Mutating a minibinder against an IPT/TIG domain

The target is an IPT/TIG domain-containing protein from an Acidobacteriota bacterium: MRFTGLPLAIVLTVGCGAGNHDPKTTFGTSFTPPALMELSPHTVPVNSVPFTMTVMGANFRADAVVFWNDIPQSTRFISSTQLQVVLTDADLMQFGLAHVFVRTGGQNSNTINFDVTAQ

The starting design is a 92-residue minibinder: DDESDEEEDEEEAQLMAEAEDMFAAIFRRGALLLLSEEGAGRLIGSFGRKVEAFLKANEVTDERLRRRFRDRAFELFQEYSRRFLEEFEAAQ

Backbone model:
């Protein structure tokens, strides 16, 4: 009879002092959460032609991906404070607020709304 | 070990399940672009870039898994496109 494969039950004995935050926020060794501060532009009319949006913030890493209404976008890393995203026809065909956030190092930033205006 | 191959198959299925809402949203928002060759080309290009961004955001670094996911995503794009165009033609 083979071992039934008891998984190695590493009990996370995160001891004393754990009781405050998401481990990534408090106990992440090299991870500071990204912050999203500004979108440039922050508004365009519906059906605008493709353009490059500059995303300003903090703690961006080279693995950063910008999300637009929960759809990940092709993101160019410029620096820890700046990203660039090309938005295309399909992203701009529906007016309304687009929710924008950044994921980097497995963590999500706050959300900023981009206003795609009806006209 | 055979178990590593089965783990990759499960991971691909999990990624596809996570991407379903994204695929549906891309088509819902941009399907009218399919009505011209130029619009269709722009939509498939945009779709491909969003697939790559999805893989990056999910930290998928295994090139074999990335290729399998892309192939599957492209198959779905083709199927959604065909269904849309058939329905549009039927409504004319």
């Amino acid at each position: 009879m083979r071992f039934t494969g008891l998984p190695l039950a590493i009990v996370l004995t995160v001891g004393c002092g754990a009781g405050n935050h998401d481990p990534k926020t408090t106990f992440g060794t090299s991870f500071t959460p990204p912050a999203l501060m500004e979108l440039s532009p922050h508004t365009v009319p519906v059906n605008s032609v493709p353009f490059t949006m500059t995303v300003m913030g903090a703690n961006f890493r080279a693995d950063a991906v910008v999300f637009w209404n929960d759809i990940p976008q092709s993101t160019r890393f410029i620096s820890s404070t700046q990203l660039q995203v090309v938005l295309t026809d399909a992203d701009l065909m529906q007016f309304g607020l687009a929710h924008v956030f950044v994921r980097t190092g497995g963590q999500n930033s706050n959300t900023i709304n981009f206003d795609v205006t009806a006209q | 070990d055979d178990e590593s191959d089965e783990e990759e198959d499960e991971e691909e299925a999990q990624l596809m399940a996570e991407a379903e809402d994204m695929f549906a949203a891309i088509f819902r928002r941009g399907a009218l672009l399919l009505l011209s060759e130029e619009g269709a080309g722009r939509l498939i290009g945009s779709f491909g870039r969003k697939v790559e961004a999805f893989l990056k955001a999910n930290e998928v670094t295994d090139e074999r898994l990335r290729r399998r996911f892309r192939d599957r995503a492209f198959e779905l794009f083709q199927e959604y496109s065909r269904r849309f165009l058939e329905e549009f033609e039927a409504a004319q």

The site mixes strands and loops with a short, acidic helix. Binder helix 1 rests M22 and I26 on the target's I71, and L33 on its D89, A90 and M93. Helix 2 covers target P72 with A53 and F54, reaches V65 and F67 with A57, and pairs R42 and K50 with the target's D89 and D91.

All structures and binding outcomes here come from computed models of the complex, not from measurements. Each trial mutates the working design, the best one so far, and is compared with it.

Trial 1. Q: Is I26->V predicted to improve recognition of the target? A: No, predicted recognition worsens. Both side chains sit against target I71 from helix 1, but valine is one carbon shorter and probably fills the space less well. Binder K56 also loses its hydrogen bond to the backbone of target A62. I26 stays.

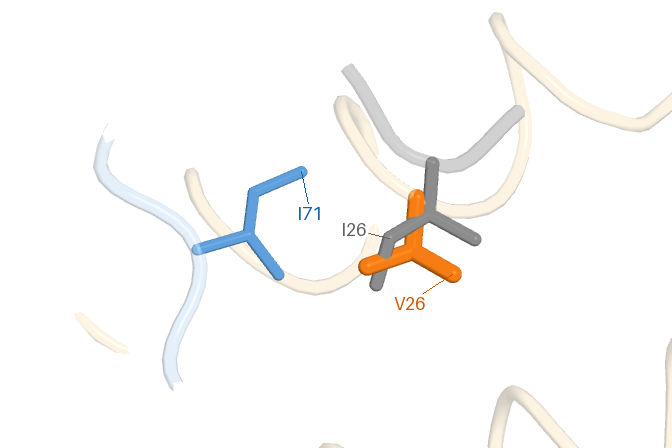
I26->V beside target I71, with the old side chain in gray, the new one in orange and target residues in blue. Here and below, any dashes link polar atoms that lie close in one sampled model; the discussion ignores those that don't recur across predictions.

Trial 2. Q: If we introduce R29->L and L33->I together, should we expect the binder to improve? A: No, expect a steep decline. In helix 1, R29 brushes a broad stretch of the target, including N69, I71 and Q94, whereas leucine only grazes A90 and M93. I33 keeps the partners of L33, but the pose shifts and binder R42 stops packing against target D89. Lost reach at 29 or altered branching at 33 could be responsible, and neither mutation is kept.

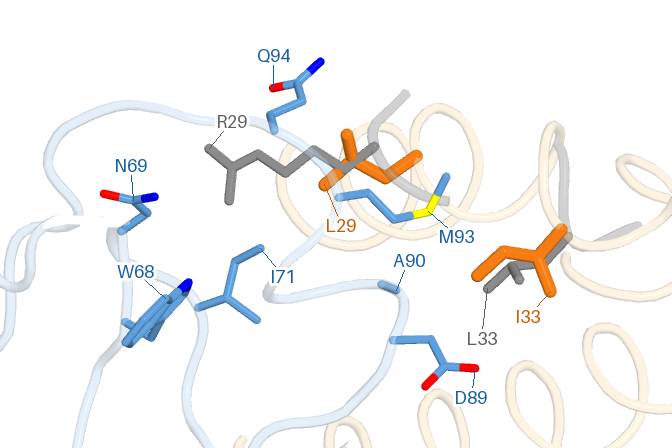
R29->L and L33->I with target W68, N69, I71, D89, A90, M93 and Q94.

Trial 3. Q: Is the variant with L33->I and E59->K worth pursuing for binding? A: No, it is predicted to bind far worse. L33 originally nestles against target D89, A90 and M93, while the binder's loop residue E59 lies near the like-charged target D63. Lysine might be expected to relieve that repulsion, yet the variant has no reliable pose. Appearing in both declining pairs makes L33->I a suspect, though it is never tested alone. Both mutations are dropped.

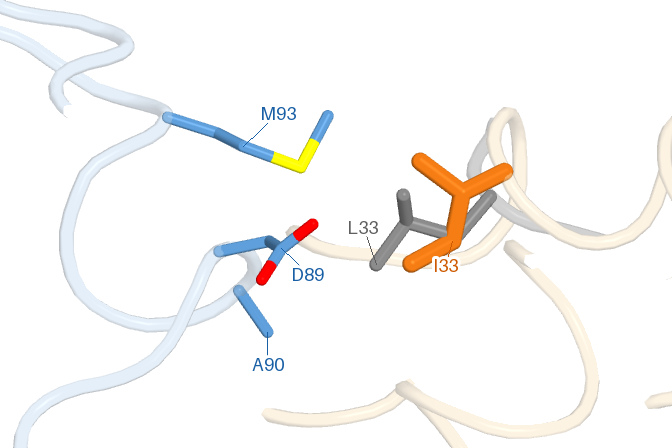
L33->I near target D89, A90 and M93, with the variant laid onto the earlier design's pose.

Trial 4. Q: Which label fits the prediction for A53->G: beneficial, detrimental or neutral? A: Strongly detrimental. The methyl group of A53, in helix 2, fits against target P72 and Q73, and without it the model cannot place the binder with confidence. Glycine probably costs twice, removing a close contact and making the helix more flexible. A53 remains.

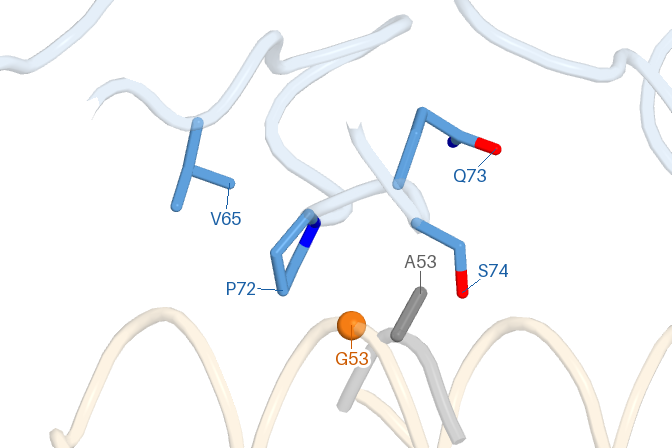
A53->G with target V65, P72, Q73 and S74.

Trial 5. Q: Hypothetically, would G30->A make this binder worse or better at binding the target? A: Better, by prediction. G30 in helix 1 hardly reaches target A90 and M93, but alanine packs against A90. Nearby, binder L32 gains a contact with M93, although K56 loses its hydrogen bond to target A62. The added methyl plausibly fills a small gap while steadying the helix. G30->A joins the working design.

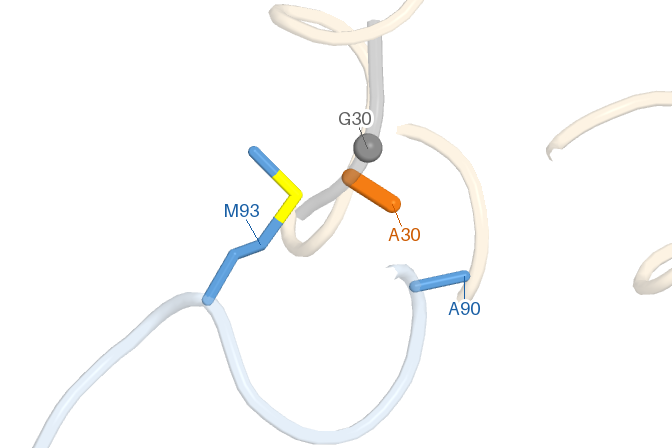
G30->A beside target A90 and M93.

Trial 6. Q: Does E7->D confer better recognition in the model? A: No, predicted recognition is essentially unaffected. Position 7 lies in the acidic beginning of helix 1, and neither residue makes a lasting contact with the target. Shortening the side chain while keeping its charge seems to matter little here, so E7 is retained.

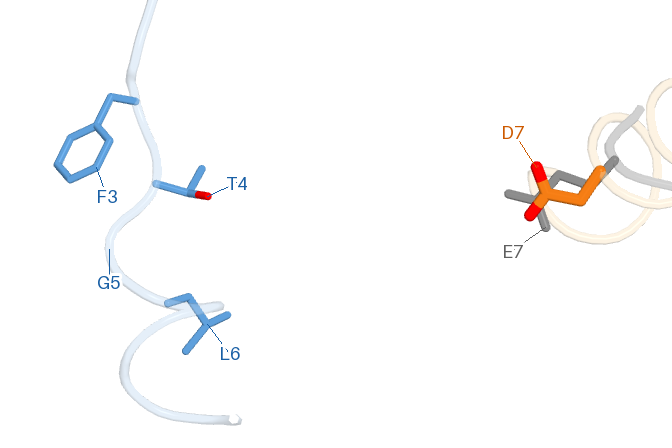
E7->D with target F3, T4, G5 and L6.

Trial 7. Q: Should we expect an improvement from introducing A25->G and R29->N? A: No, expect a large decline. In helix 1, A25 gives up its light touch on target I71. R29, which rests on target N69 in the working design, becomes a shorter residue that only skims M93 and Q94. The pose moves, and binder S46 gains a hydrogen bond to target T88. A looser helix and the loss of arginine's reach are both plausible causes, but the pair cannot separate them. Neither is carried forward.

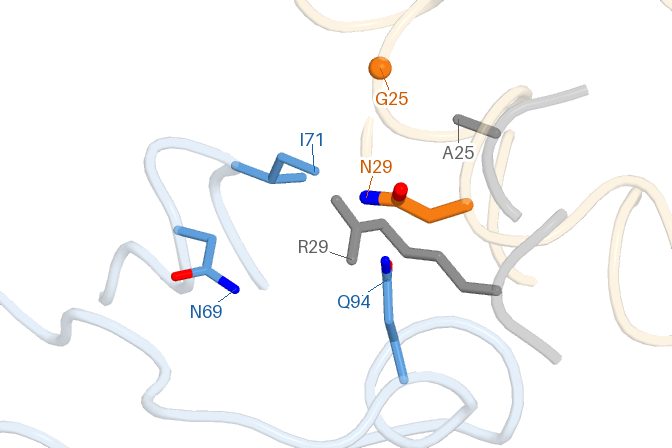
A25->G and R29->N with target N69, I71 and Q94.

Trial 8. Q: Is A25->F worth pursuing for binding? A: No, its predicted binding is weaker. The ring turns alanine's glancing contact with target I71 into real packing. However, the binder shifts, and farther along helix 1, L32 comes off target M93 and L33 off A90. The extra bulk appears to buy one contact at the expense of others. A25 stays.

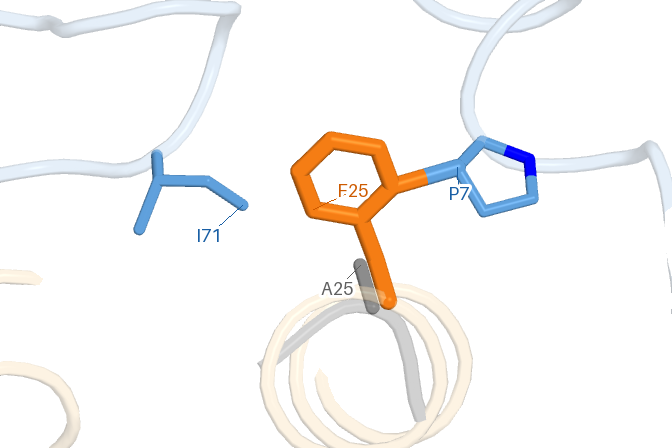
A25->F near target P7 and I71, with the old binder laid onto the new pose.

Trial 9. Q: Is R28->S best labelled beneficial, detrimental or neutral in the model? A: Severely detrimental. R28 in helix 1 only brushes target Q94, yet the serine variant has no dependable pose. So faint a contact does not explain so large an effect. Serine's weaker preference for helices may contribute. The working design keeps R28.

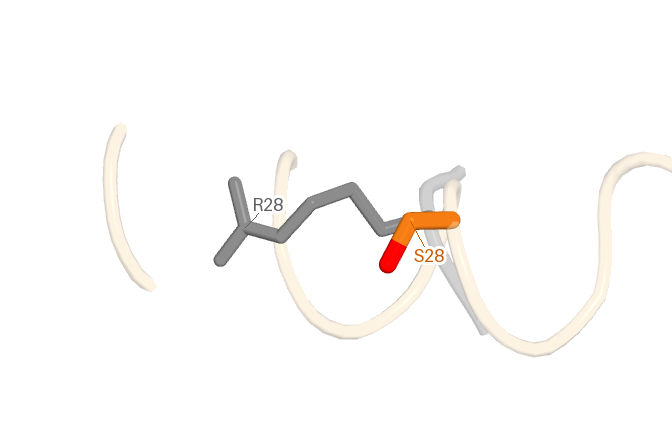
R28->S with the variant laid onto the earlier design's pose and no target residue close enough to draw.

Trial 10. Q: Would L32->Y make the modelled binding worse or better? A: Much worse. Leucine and tyrosine both lean on target M93 from helix 1, but the pose changes with tyrosine. The contacts say little about why, though a large, rigid ring may be harder to accommodate beside the methionine. L32 is retained.

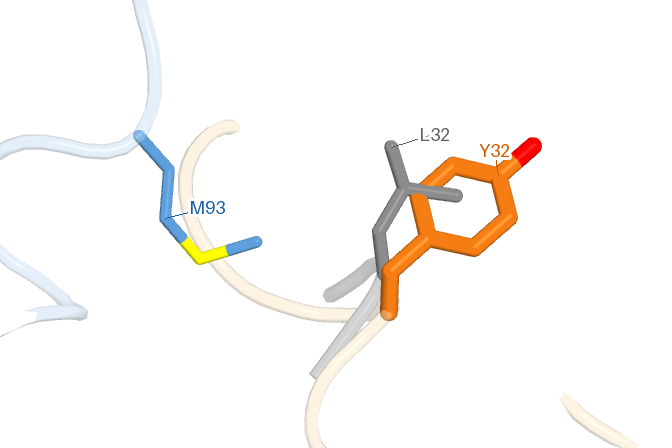
L32->Y beside target M93.

Trial 11. Q: Does E7->A give better predicted recognition of the target? A: No, it stays about the same. Alanine removes the charge and, like glutamate, has no steady partner on the target. Elsewhere, binder K56 regains its hydrogen bond to target A62 and L32 loses its contact with M93, which suggests that these two contacts can come and go with little consequence. E7 stays.

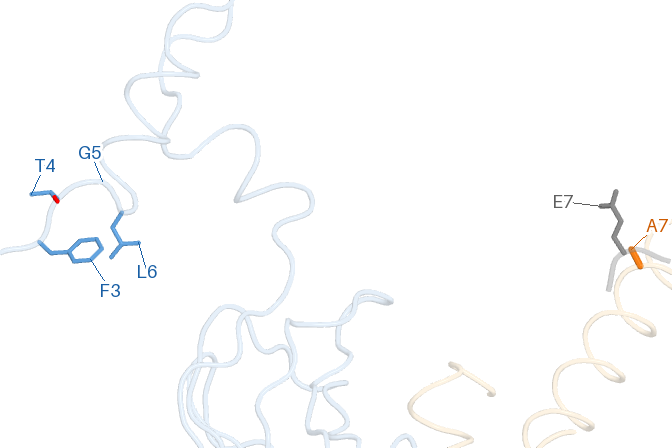
E7->A with target F3, T4, G5 and L6.

Trial 12. Q: If we introduce R49->Y, should we expect the binder to improve? A: No, expect a decline. R49 in helix 2 now only grazes target S74 and T88, while tyrosine packs against both and V86. The binder shifts, and its S46, K50 and K56 gain contacts too. But on helix 1, L32 leaves target M93, and L33 leaves D89 and A90. As with A25->F, a ring seems to win local packing while unseating this end of helix 1. R49 remains.

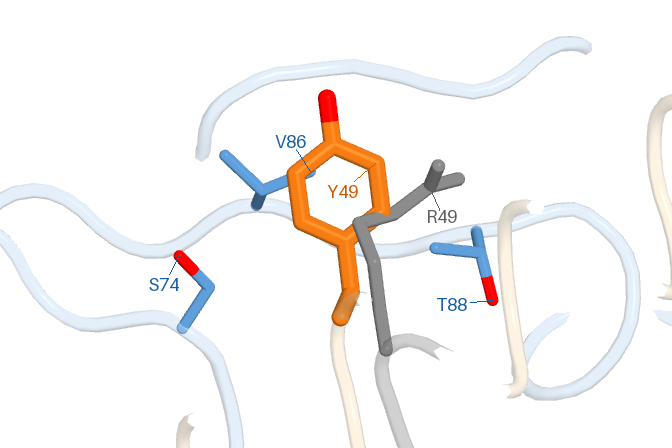
R49->Y with target S74, V86 and T88.

Trial 13. Q: Is the A30->M variant worth pursuing for binding? A: No, it is predicted to bind much more weakly. Methionine still meets target A90, and binder R29 and K56 pick up contacts with target I71 and the A64 backbone. However, binder F54 loses its hold on target P72. With alanine outperforming both glycine and methionine, the space at position 30 looks suited to about one methyl group. A30 stays.

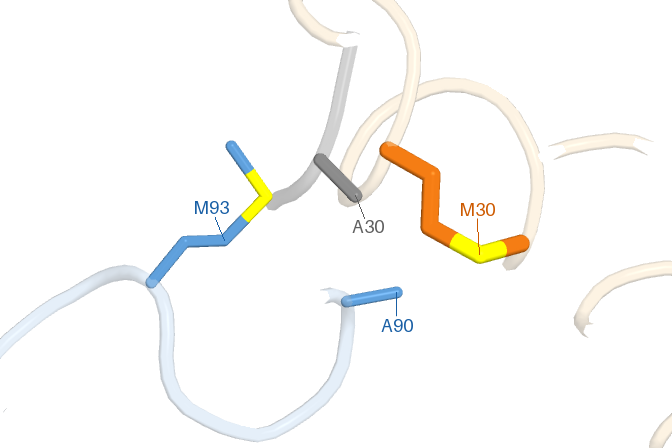
A30->M beside target A90 and M93.

Trial 14. Q: Which label does S46->D earn in the prediction: beneficial, detrimental or neutral? A: Beneficial. In the working design, S46 on helix 2 makes only faint contact with target T88 and A90. Aspartate forms a hydrogen bond to T88, as the pose shifts and binder L32 parts from target M93. It also puts a negative charge near target D91, but the hydrogen bond may outweigh that, perhaps with binder K50 softening the repulsion. S46->D enters the working design.

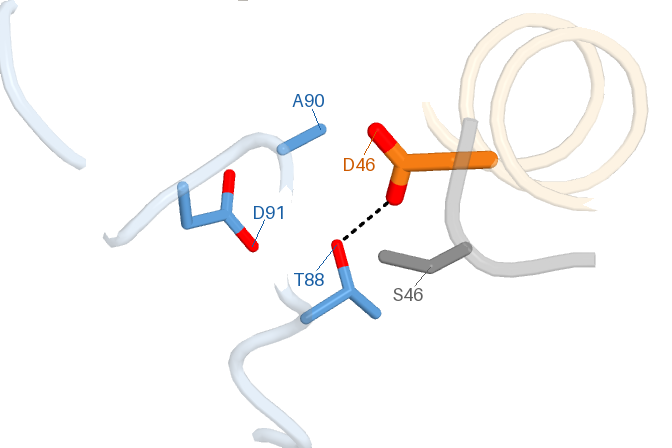
S46->D with target T88, A90 and D91.

Trial 15. Q: Hypothetically, would E20->R together with L43->F make binding worse or better? A: Better, according to the model. Position 20 in helix 1 has no steady target contact with either residue, and position 43 in helix 2 loses its slight touch on target A90. Elsewhere, binder R28 gains a backbone hydrogen bond to target Q94, D46 packs on A90, and K56 bonds to the A62 backbone again. Binder R42 loses its packing on target D89, and K50 its hydrogen bond to Q73. The benefit is presumably indirect, through helix packing or overall charge, and cannot be assigned to either mutation. Both are carried forward.

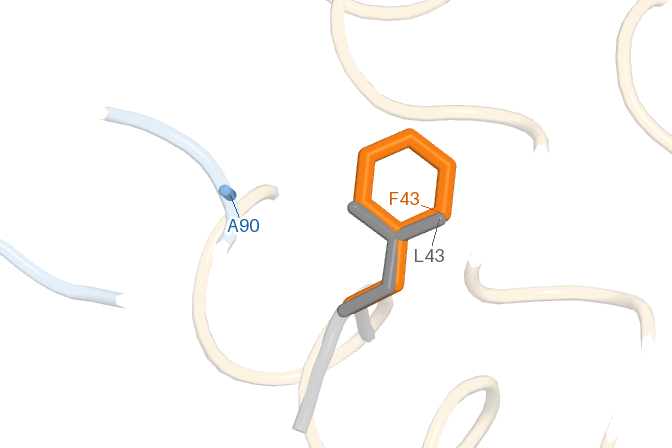
L43->F near target A90.

Trial 16. Q: Is K56->Q predicted to improve recognition? A: No, the prediction is essentially unchanged. K56 in helix 2 hydrogen-bonds to the backbone of target A62 and lies against D63 and V65. Glutamine keeps the V65 contact and bonds to the D63 backbone instead, so the positive charge seems dispensable. K56 is kept.

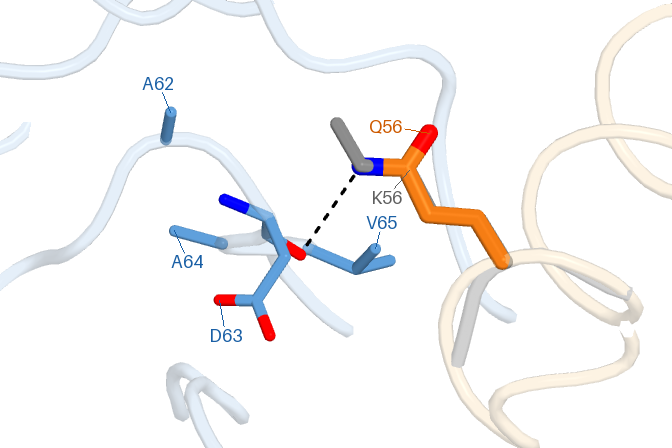
K56->Q with target A62, D63, A64 and V65, with the old binder laid onto the new pose.

The best design overall comes from trial 15 and carries E20->R, G30->A, L43->F and S46->D. It has a confidently modelled interface and is predicted to bind far better than the start.

Its sequence is: DDESDEEEDEEEAQLMAEARDMFAAIFRRAALLLLSEEGAGRFIGDFGRKVEAFLKANEVTDERLRRRFRDRAFELFQEYSRRFLEEFEAAQ

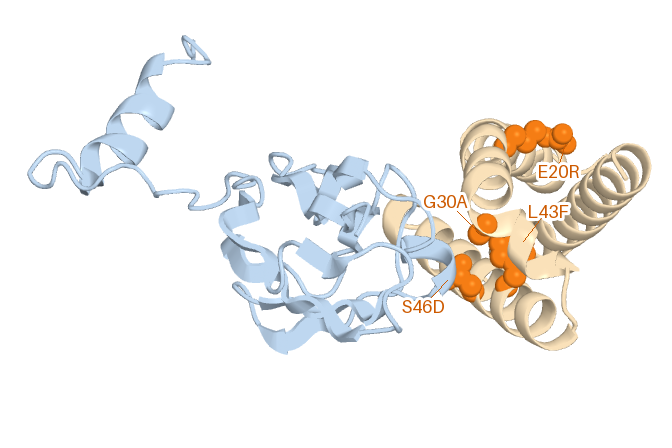
The whole final complex, with the target in pale blue, the binder in pale orange and the side chains that differ from the start as orange spheres.

For this target, the predictions favor closely fitted nonpolar side chains. Binder M22, A25 and I26 cover target I71, A53 and F54 cover P72, A57 meets V65 and F67, and A30 and L33 settle around A90. Isoleucine is preferred to valine at 26, and alanine is the best residue tried at 30 and 53.

Around that core, the modelled interface uses binder R42 and K50 for salt bridges to target D89 and D91, and D46 for a hydrogen bond to T88. The predictions support keeping R28 and, less certainly, R29, both beside target Q94. Binder position 56 accepts lysine or glutamine, position 7 tolerates both changes tried, and R20 and F43 are favored as a pair.

The models disfavor aromatic rings at binder positions 25, 32 and 49, methionine at 30, glycine at 53 and serine at 28, with L33->I suspect as well. An added contact appears to be worth little here if it displaces the packing that both helices already make.